Scientist: A tyrosine on one of the target's helices meets side chains from both the framework and CDR3 of our nanobody. The target is an ArdC-like ssDNA-binding domain-containing protein from Aliarcobacter butzleri.

Its sequence is: MKTNVERMYLESLENAMGQIKFPEAQAQINKVTGRSYRRLNQLILIAKQRELNSKCNQWVTKEQLEELGLKVKEKEFGTQLFSFKLKDIENSNLKEKVYSYYTVYNLEQLEKINTRKAS

The starting nanobody is: QVQLQESGGGLVQTGGSLRLSCKASGRFPELILMAWSRQAPGKQREFVASIAYVFDIAYYSGSVKGRFTVSRDNAKETVYLQMNDLKPEDSAVYYCAALVLLDAGGRSPFHLYWGRGTQVTVSS

In silico complex, binder last:
């Protein structure tokens, strides 16, 4: 869990990065949505792809694994990303930022679940 | 186990220049970026500048853009902040930070490490 100081600083970094273009061949995308990750998450995934020595720039969330019939290979580990949203405070006109941390996997870390189970 | 040591702070007159250094020590599984922040008395810590190691892309807060320059050496262990045209409102403790990707317990979480800070004081 990140502290409030860290969360505020990560937000400041995210805002300062703006809409930086990354080389298209190195831009990391979500396999299901086809959308590029942005800003700090893009940097995290470029670093992880290099650590994995992978040529694949496509990622799926943990939740998307079930939709795709995929599972994580043995001894493979996910990569933590973050985002934040504005959420209404109950009984108030104010909004608060809610930080979300979630895990993604490179396609090369994944394998298909056996699909012959109906037999 | 990342330690950051800032240096180069001091007293300078308005319009002057300073160059800050931050040396990282320890082992980094994967360094994503290094950054500078600052905190003036009675204020919250604020982002100043950062440099992403993947493409050496620099990012700046609006209050310092055009006056400050962040850079790093080829060893990836030291980052610099060249501060020009300094103003009294730039007076603060300047902190170095490193964002790293850790390999911990079956995850690859990221963490933000902080230095101890160096004082910059800009007099009128």
């Amino acid at each position: 869990m990140k502290t409030n100081v860290e969360r505020m600083y990560l937000e400041s970094l995210e805002n300062a990065m703006g809409q930086i273009k990354f080389p298209e061949a190195q831009a990391q995308i979500n396999k299901v949505t086809g959308r590029s990750y942005r800003r700090l998450n893009q940097l995290i995934l470029i670093a992880k792809q290099r650590e994995l020595n992978s040529k694949c720039n496509q990622w799926v969330t943990k939740e998307q694994l079930e939709e795709l019939g995929l599972k994580v290979k043995e001894k493979e580990f996910g990569t933590q990303l973050f985002s934040f949203k504005l959420k209404d405070i109950e009984n108030s006109n104010l909004k608060e930022k809610v930080y979300s941390y979630y895990t993604v996997y490179n396609l090369e870390q994944l394998e298909k679940i056996n699909t012959r189970k109906a037999s | 186990q990342v330690q950051l040591q800032e240096s180069g702070g001091g007293l300078v007159q308005t319009g002057g220049s300073l160059r800050l250094s931050c040396k990282a020590s320890g082992r980094f599984p994967e360094l994503i970026l290094m950054a500078w922040s600052r905190q003036a008395p009675g204020k919250q810590r604020e982002f100043v500048a950062s440099i992403a190691y993947v493409f050496d892309i620099a990012y700046y807060s609006g209050s310092v853009k055009g006056r400050f320059t962040v850079s790093r050496d080829n060893a990836k262990e030291t980052v610099y902040l060249q501060m020009n045209d300094l103003k009294p409102e730039d007076s603060a403790v300047y902190y170095c930070a490193a964002l790293v990707l850790l390999d911990a317990g079956g995850r690859s979480p990221f963490h933000l490490y902080w230095g101890r800070g160096t004082q910059v004081t800009v007099s009128s």

How do they fit together?

Colleague: That tyrosine is Y9, against binder S37, F47, L112 and W114, numbering sequentially along each chain. CDR1 and CDR2 cover mostly helical surface, while CDR3 also reaches a target strand around Q80. All structures and binding effects here are model predictions, so experiments might show something different.

Scientist: Does G106A, in the binder's CDR3, tend to improve or spoil binding?

Colleague: It is predicted to spoil it. G106 only grazes target F77, yet with alanine the complex has no reliable pose. The contacts don't explain this; perhaps the loop needs glycine's backbone freedom.

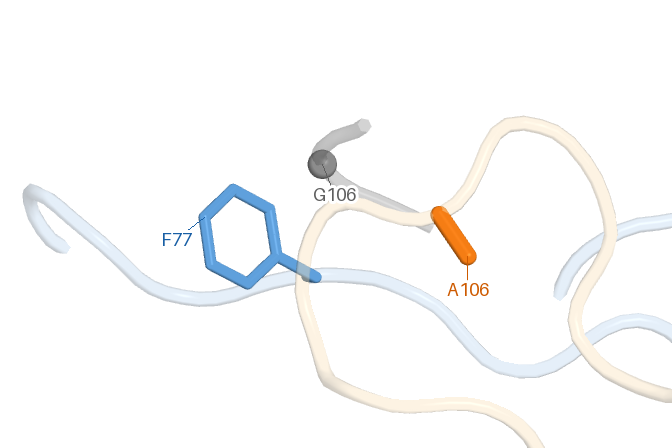
G106A near target F77, overlaid on the earlier pose, with the old side chain gray, the new one orange and target residues blue. Only one of the repeated predictions is pictured each time, with dashes for its possible hydrogen bonds; the discussion ignores those that don't recur across predictions.

Scientist: Which direction does binding move with A52F, in CDR2?

Colleague: Sharply downward, in the prediction. The alanine's methyl rests against target L43, and with phenylalanine no convincing arrangement emerges. There is probably no room for a ring.

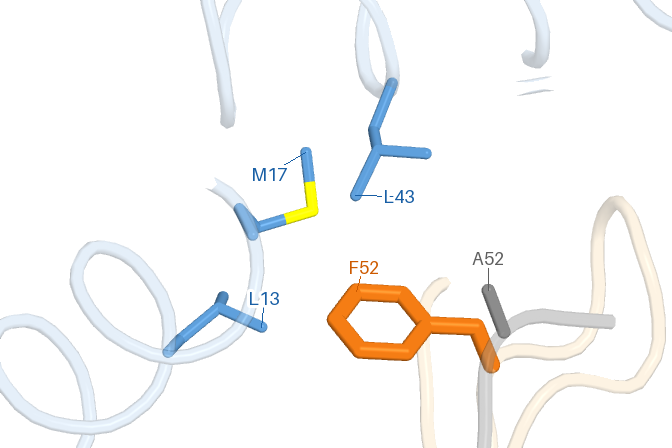
A52F with target L13, M17 and L43.

Scientist: Would you keep or drop V54P, also in CDR2?

Colleague: Drop it; predicted binding suffers badly. Valine lies against target I46 and R50, while the proline variant can't be placed with confidence. Proline restricts the backbone and removes its amide hydrogen, which may distort the loop.

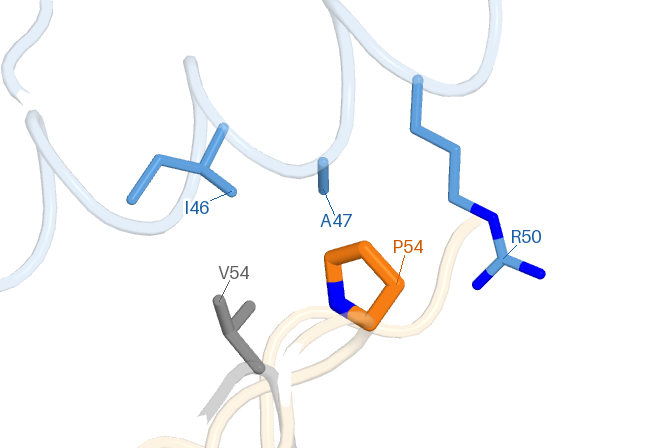
V54P with target I46, A47 and R50.

Scientist: Relative to the running best, is L101F in CDR3 tighter or looser?

Colleague: Much looser, as modelled. The leucine leans on target K48, whose long hydrocarbon stem can suit a nonpolar neighbour. Phenylalanine leaves the pose uncertain, suggesting that a broad, rigid ring fits poorly here.

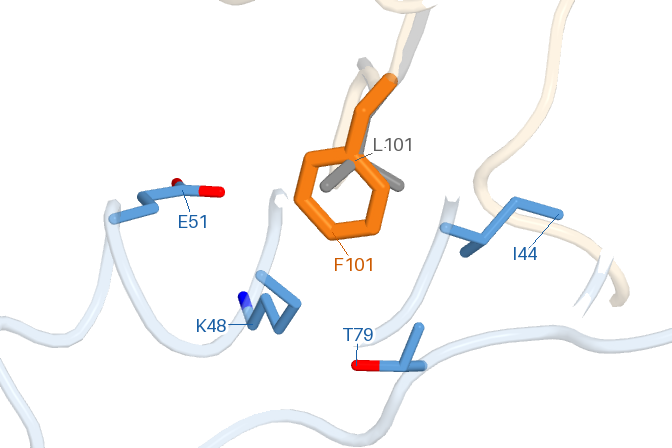
L101F overlaid on the earlier pose, with target I44, K48, E51 and T79.

Scientist: Does Y59K+R107I, spanning CDR2 and CDR3, help or harm binding?

Colleague: It is expected to harm it greatly. Y59 covers target A16, M17 and I20, whereas R107 only brushes F77, G78 and Q80. The variant has no dependable pose. Putting a charge on that nonpolar patch is a plausible cause, but the mutations can't be separated.

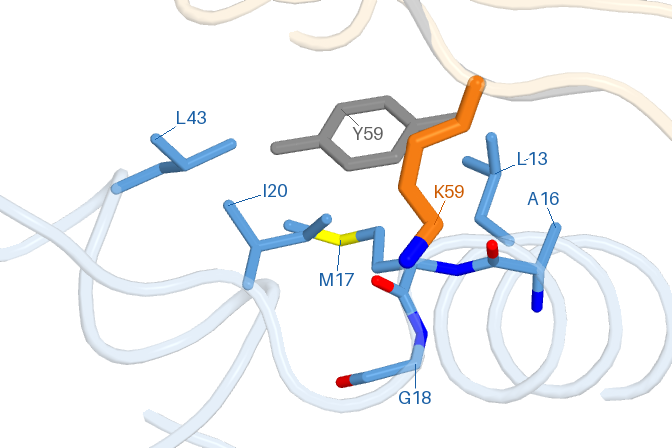
Y59K overlaid on the earlier pose, with target A16, M17 and I20.

Scientist: Which way does binding go with I32V+L112M, in CDR1 and CDR3?

Colleague: Computed binding falls steeply. I32 nestles against target L43 and I44, and L112 against Y9; after the swaps, the fit is unresolved. Valine is shorter and methionine more flexible, so either might loosen the packing despite remaining hydrophobic.

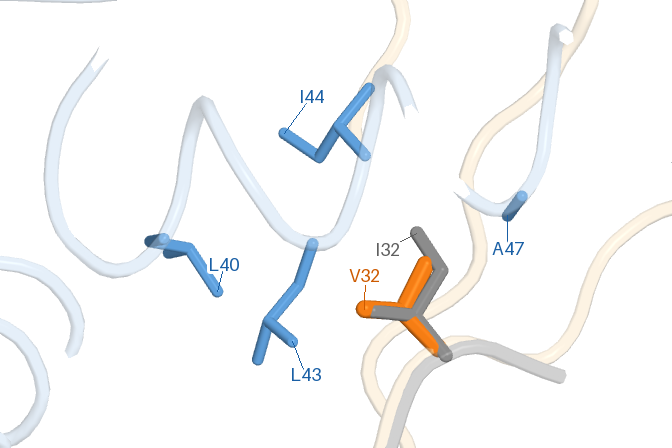
I32V overlaid on the earlier pose, with target L40, L43, I44 and A47.

Scientist: Would you keep L99F+L101F, both in CDR3?

Colleague: Drop it; modelled binding is far weaker. These leucines meet target L40 and K48 respectively, and the aromatic pair gives no trustworthy complex. L101F does that alone, so we learn little about L99F.

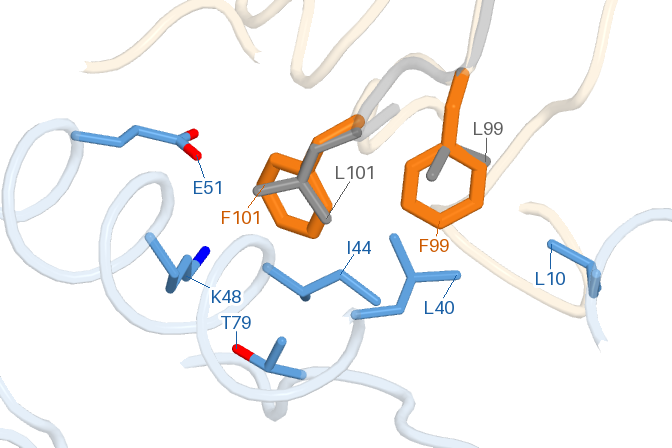
L99F+L101F overlaid on the earlier pose, with target L40, I44 and K48.

Scientist: Is the F55L design, in CDR2, tighter or looser?

Colleague: Neither; predicted affinity about matches the running best. Leucine keeps the ring's contacts with target F22, Q26 and I46 but loses P23. Meanwhile, binder V54 gains contact with A47 and a backbone hydrogen bond to R50, which may compensate. F55 stays.

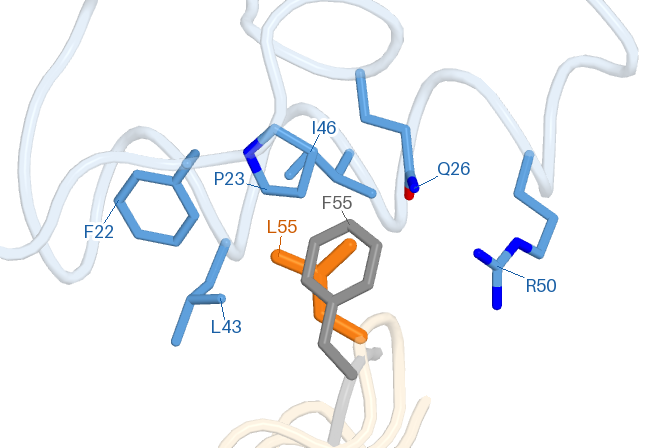
F55L with target F22, P23, Q26 and I46.

Scientist: Does L101F+L112W, within CDR3, improve or spoil things?

Colleague: It severely spoils predicted binding. The leucines touch target K48 and Y9, and no credible pose remains with the rings. Since L101F could account for that by itself, tryptophan at 112 remains an open question.

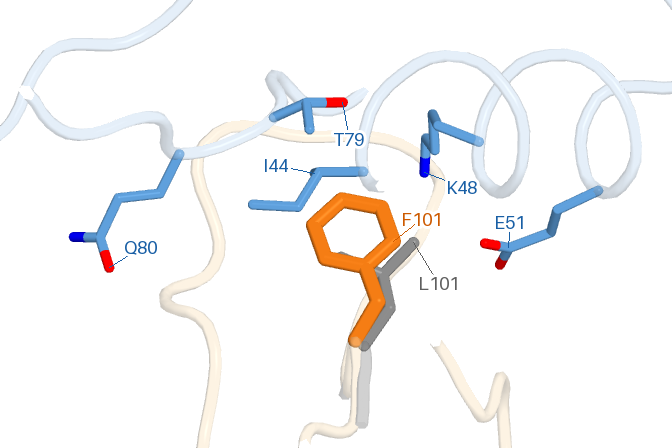
L101F overlaid on the earlier pose, with target K48, E51 and Q80.

Scientist: Where does L99Y alone take binding?

Colleague: A long way down, by prediction. Binder L99 makes a leucine-to-leucine contact with target L40, and the tyrosine design doesn't settle into a clear position. Extra bulk and a hydroxyl probably suit this nonpolar spot poorly.

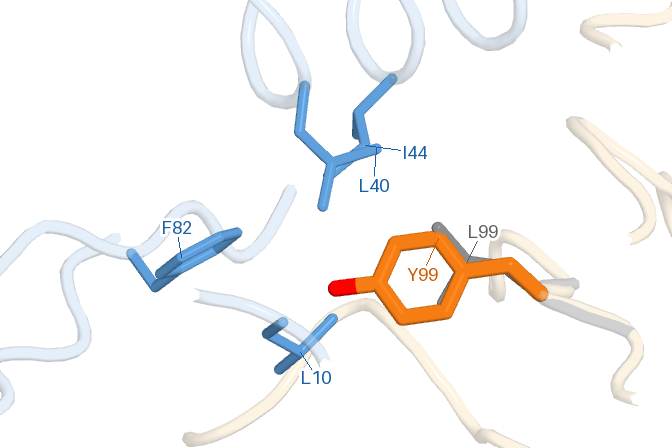
L99Y overlaid on the earlier pose, with target L10, L40, I44 and F82.

Scientist: Keep or drop I32N+Y59F, in CDR1 and CDR2?

Colleague: Drop it; expected binding is much worse, and the pose becomes doubtful. Asparagine brings a polar amide to where isoleucine meets target L43 and I44, while phenylalanine removes the hydroxyl from the ring over A16, M17 and I20. I suspect the asparagine, but neither mutation is tested alone.

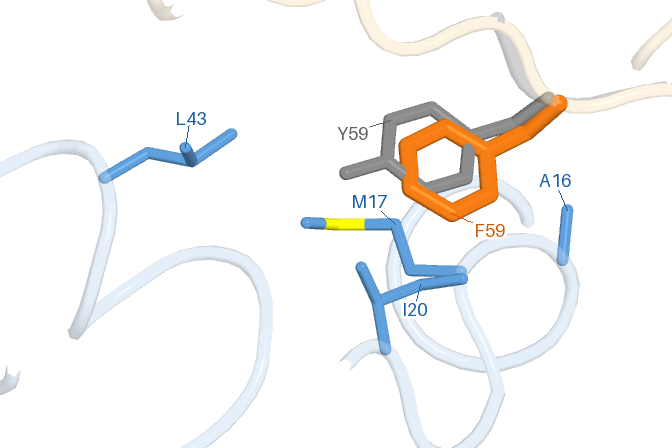
Y59F overlaid on the earlier pose, with target A16, M17, I20 and L43.

Scientist: Is E30T, in CDR1, a tighter or looser binder?

Colleague: Tighter, in the model, and it becomes the running best. Glutamate and threonine both touch target A47, so that contact doesn't explain the gain. Target E51 is nearby, and removing a negative charge may ease repulsion.

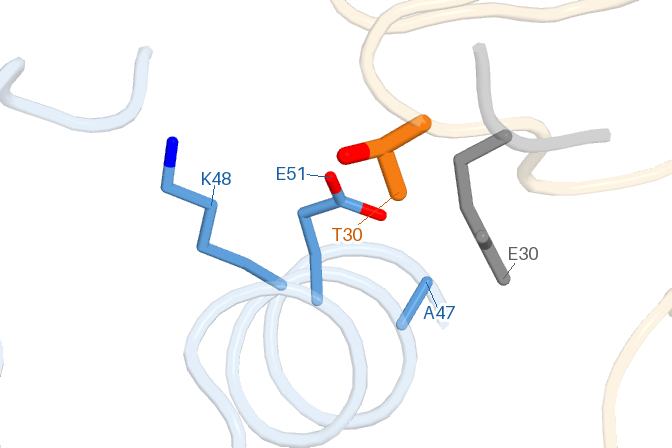
E30T with target A47, K48 and E51.

Scientist: On that background, does F110Q+L112T in CDR3 help or hurt?

Colleague: It hurts predicted binding. F110 sits among target K2, L10, I44, Q80, L81, F82 and Y101. Glutamine hydrogen-bonds with Q80 but retains packing only with I44, and the backbone bond to K2 goes. Threonine at 112 gives up Y9 and scarcely reaches E6. Lost hydrophobic contact probably outweighs small gains elsewhere, such as binder Q44 meeting target M8, though the blame can't be divided.

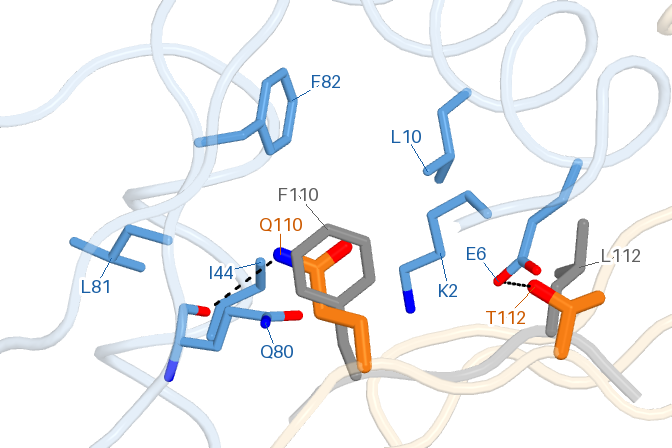
F110Q+L112T with target K2, E6, L10, I44, Q80 and F82.

Scientist: Which direction does binding move with P109V, in CDR3?

Colleague: Upward, as computed, so it joins E30T in the running best. Proline hardly touches target Q80, whereas valine rests against it, and binder S108 gains contact with T79. Valine favors an extended backbone, which may help the loop lie along this strand.

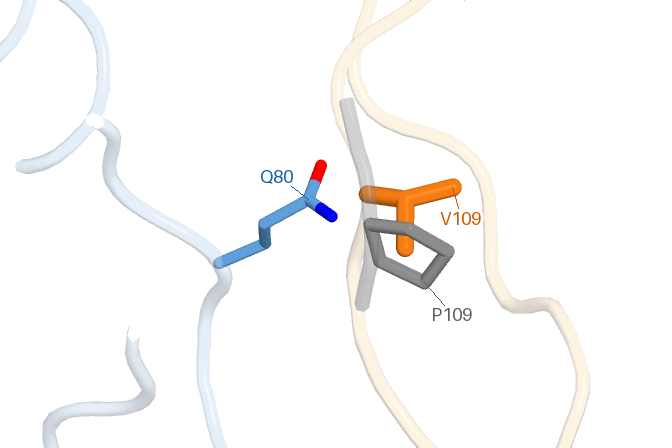
P109V with target Q80.

Scientist: Would you keep or drop the neighbouring S108D?

Colleague: Drop it; modelled binding suffers. Serine hydrogen-bonds to target K48 and touches T79. Aspartate preserves the backbone bonds to G78 and Q80 and forms a salt bridge with K48, but loses T79 and brings its charge close to E51. Those costs seem to outweigh the bridge, even though binder D103 no longer crowds E51.

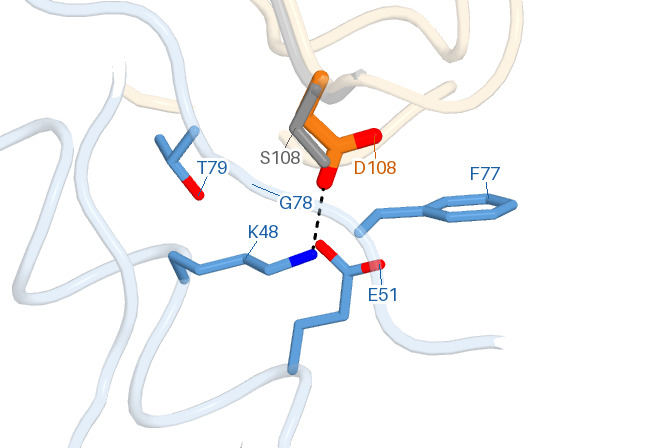
S108D with target K48, E51, G78 and T79.

Scientist: Relative to the running best, is F110Y tighter or looser?

Colleague: Neither; computed affinity is about level. Tyrosine holds on to target I44 and F82 and picks up L10, while losing Q80, L81 and Y101. The site seems to accept either ring, and F110 stays.

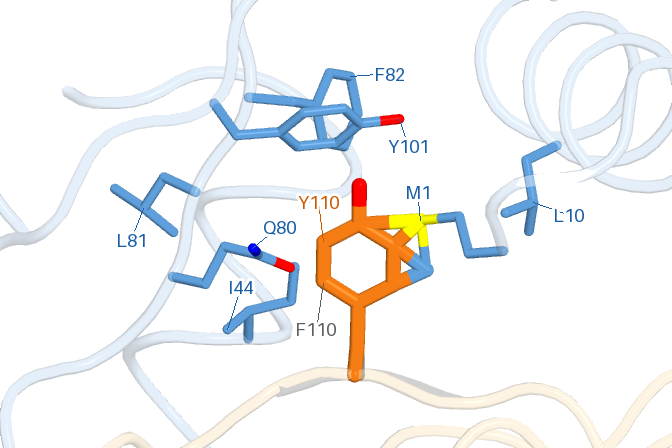
F110Y with target L10, I44, Q80, L81, F82 and Y101.

Scientist: Does D103N, in CDR3, improve or spoil binding?

Colleague: It seems to do neither in the prediction. Asparagine replaces an unfavorable charge pairing with target E51 by a hydrogen bond, and still touches F77. The contacts don't explain why that brings no gain. D103 remains.

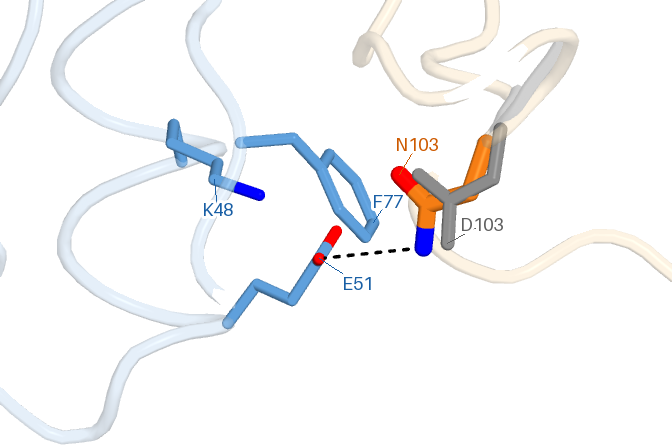
D103N with target K48, E51 and F77.

Scientist: Which way does binding move with R107L+L112F, both in CDR3?

Colleague: Predicted binding rises, making this the running best. Arginine touches target T103, while leucine also lies along G78, T79 and Q80. At 112, phenylalanine extends the Y9 contact to E6 and L10. Binder G106 gains a backbone hydrogen bond with G78, and W114 a hydrogen bond to E6, although S108 loses T79 and F110 loses L81. Broader packing probably helps, but neither mutation can take the credit alone.

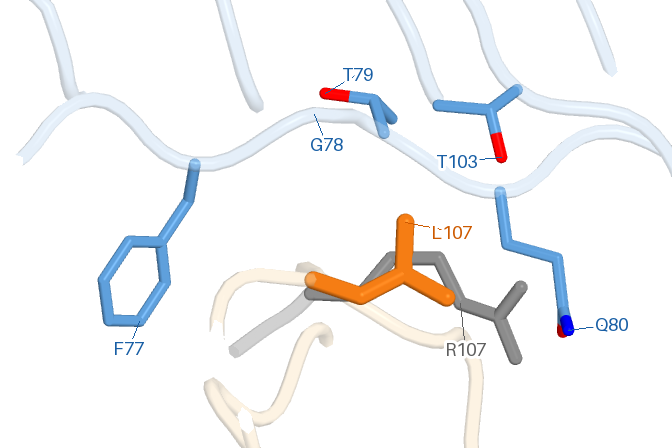
R107L with target F77, G78, T79, Q80 and T103.

Scientist: Which design is best overall?

Colleague: E30T+R107L+P109V+L112F, predicted to bind far better than the start, with a confidently modelled interface in which T30 also hydrogen-bonds to target E51.

Its sequence is: QVQLQESGGGLVQTGGSLRLSCKASGRFPTLILMAWSRQAPGKQREFVASIAYVFDIAYYSGSVKGRFTVSRDNAKETVYLQMNDLKPEDSAVYYCAALVLLDAGGLSVFHFYWGRGTQVTVSS

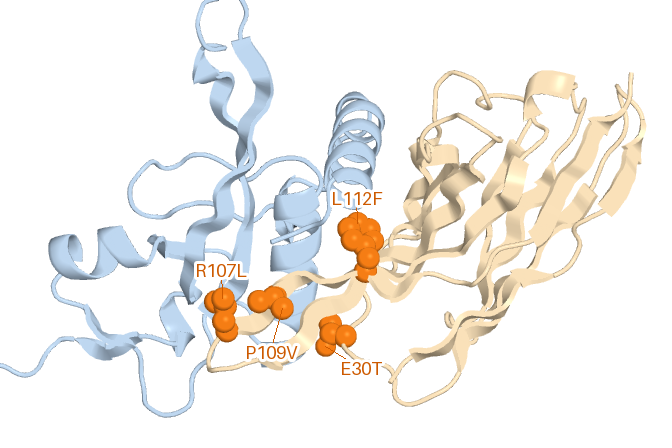
The final complex, with the target pale blue, the binder pale orange and side chains that differ from the start as orange spheres.

Scientist: So what does this target want from a binder?

Colleague: The predictions favor closely fitted nonpolar side chains over its helices. That means binder I32 against L43 and I44, a small A52 against L43, V54 against I46, and leucines at 99 and 101 against L40 and K48. Binder Y59 covers A16, M17 and I20, and F47, F112 and W114 surround target Y9. Binder position 110 takes phenylalanine or tyrosine beside I44 and F82, and 55 takes phenylalanine or leucine beside F22.

Along the target strand, they favor backbone hydrogen bonds to G78 and Q80 from a CDR3 carrying G106, L107, S108 and V109, though the support for L107 and F112 is joint. Near target E51, they prefer uncharged threonine at binder 30 and serine at 108, while 103 accepts aspartate or asparagine.

They argue against rings at binder 52, 99 and 101, proline at 54, alanine at 106 and aspartate at 108. Polar replacements at 32, 59, 110 and 112 also look unwise, although that evidence comes only from paired mutations.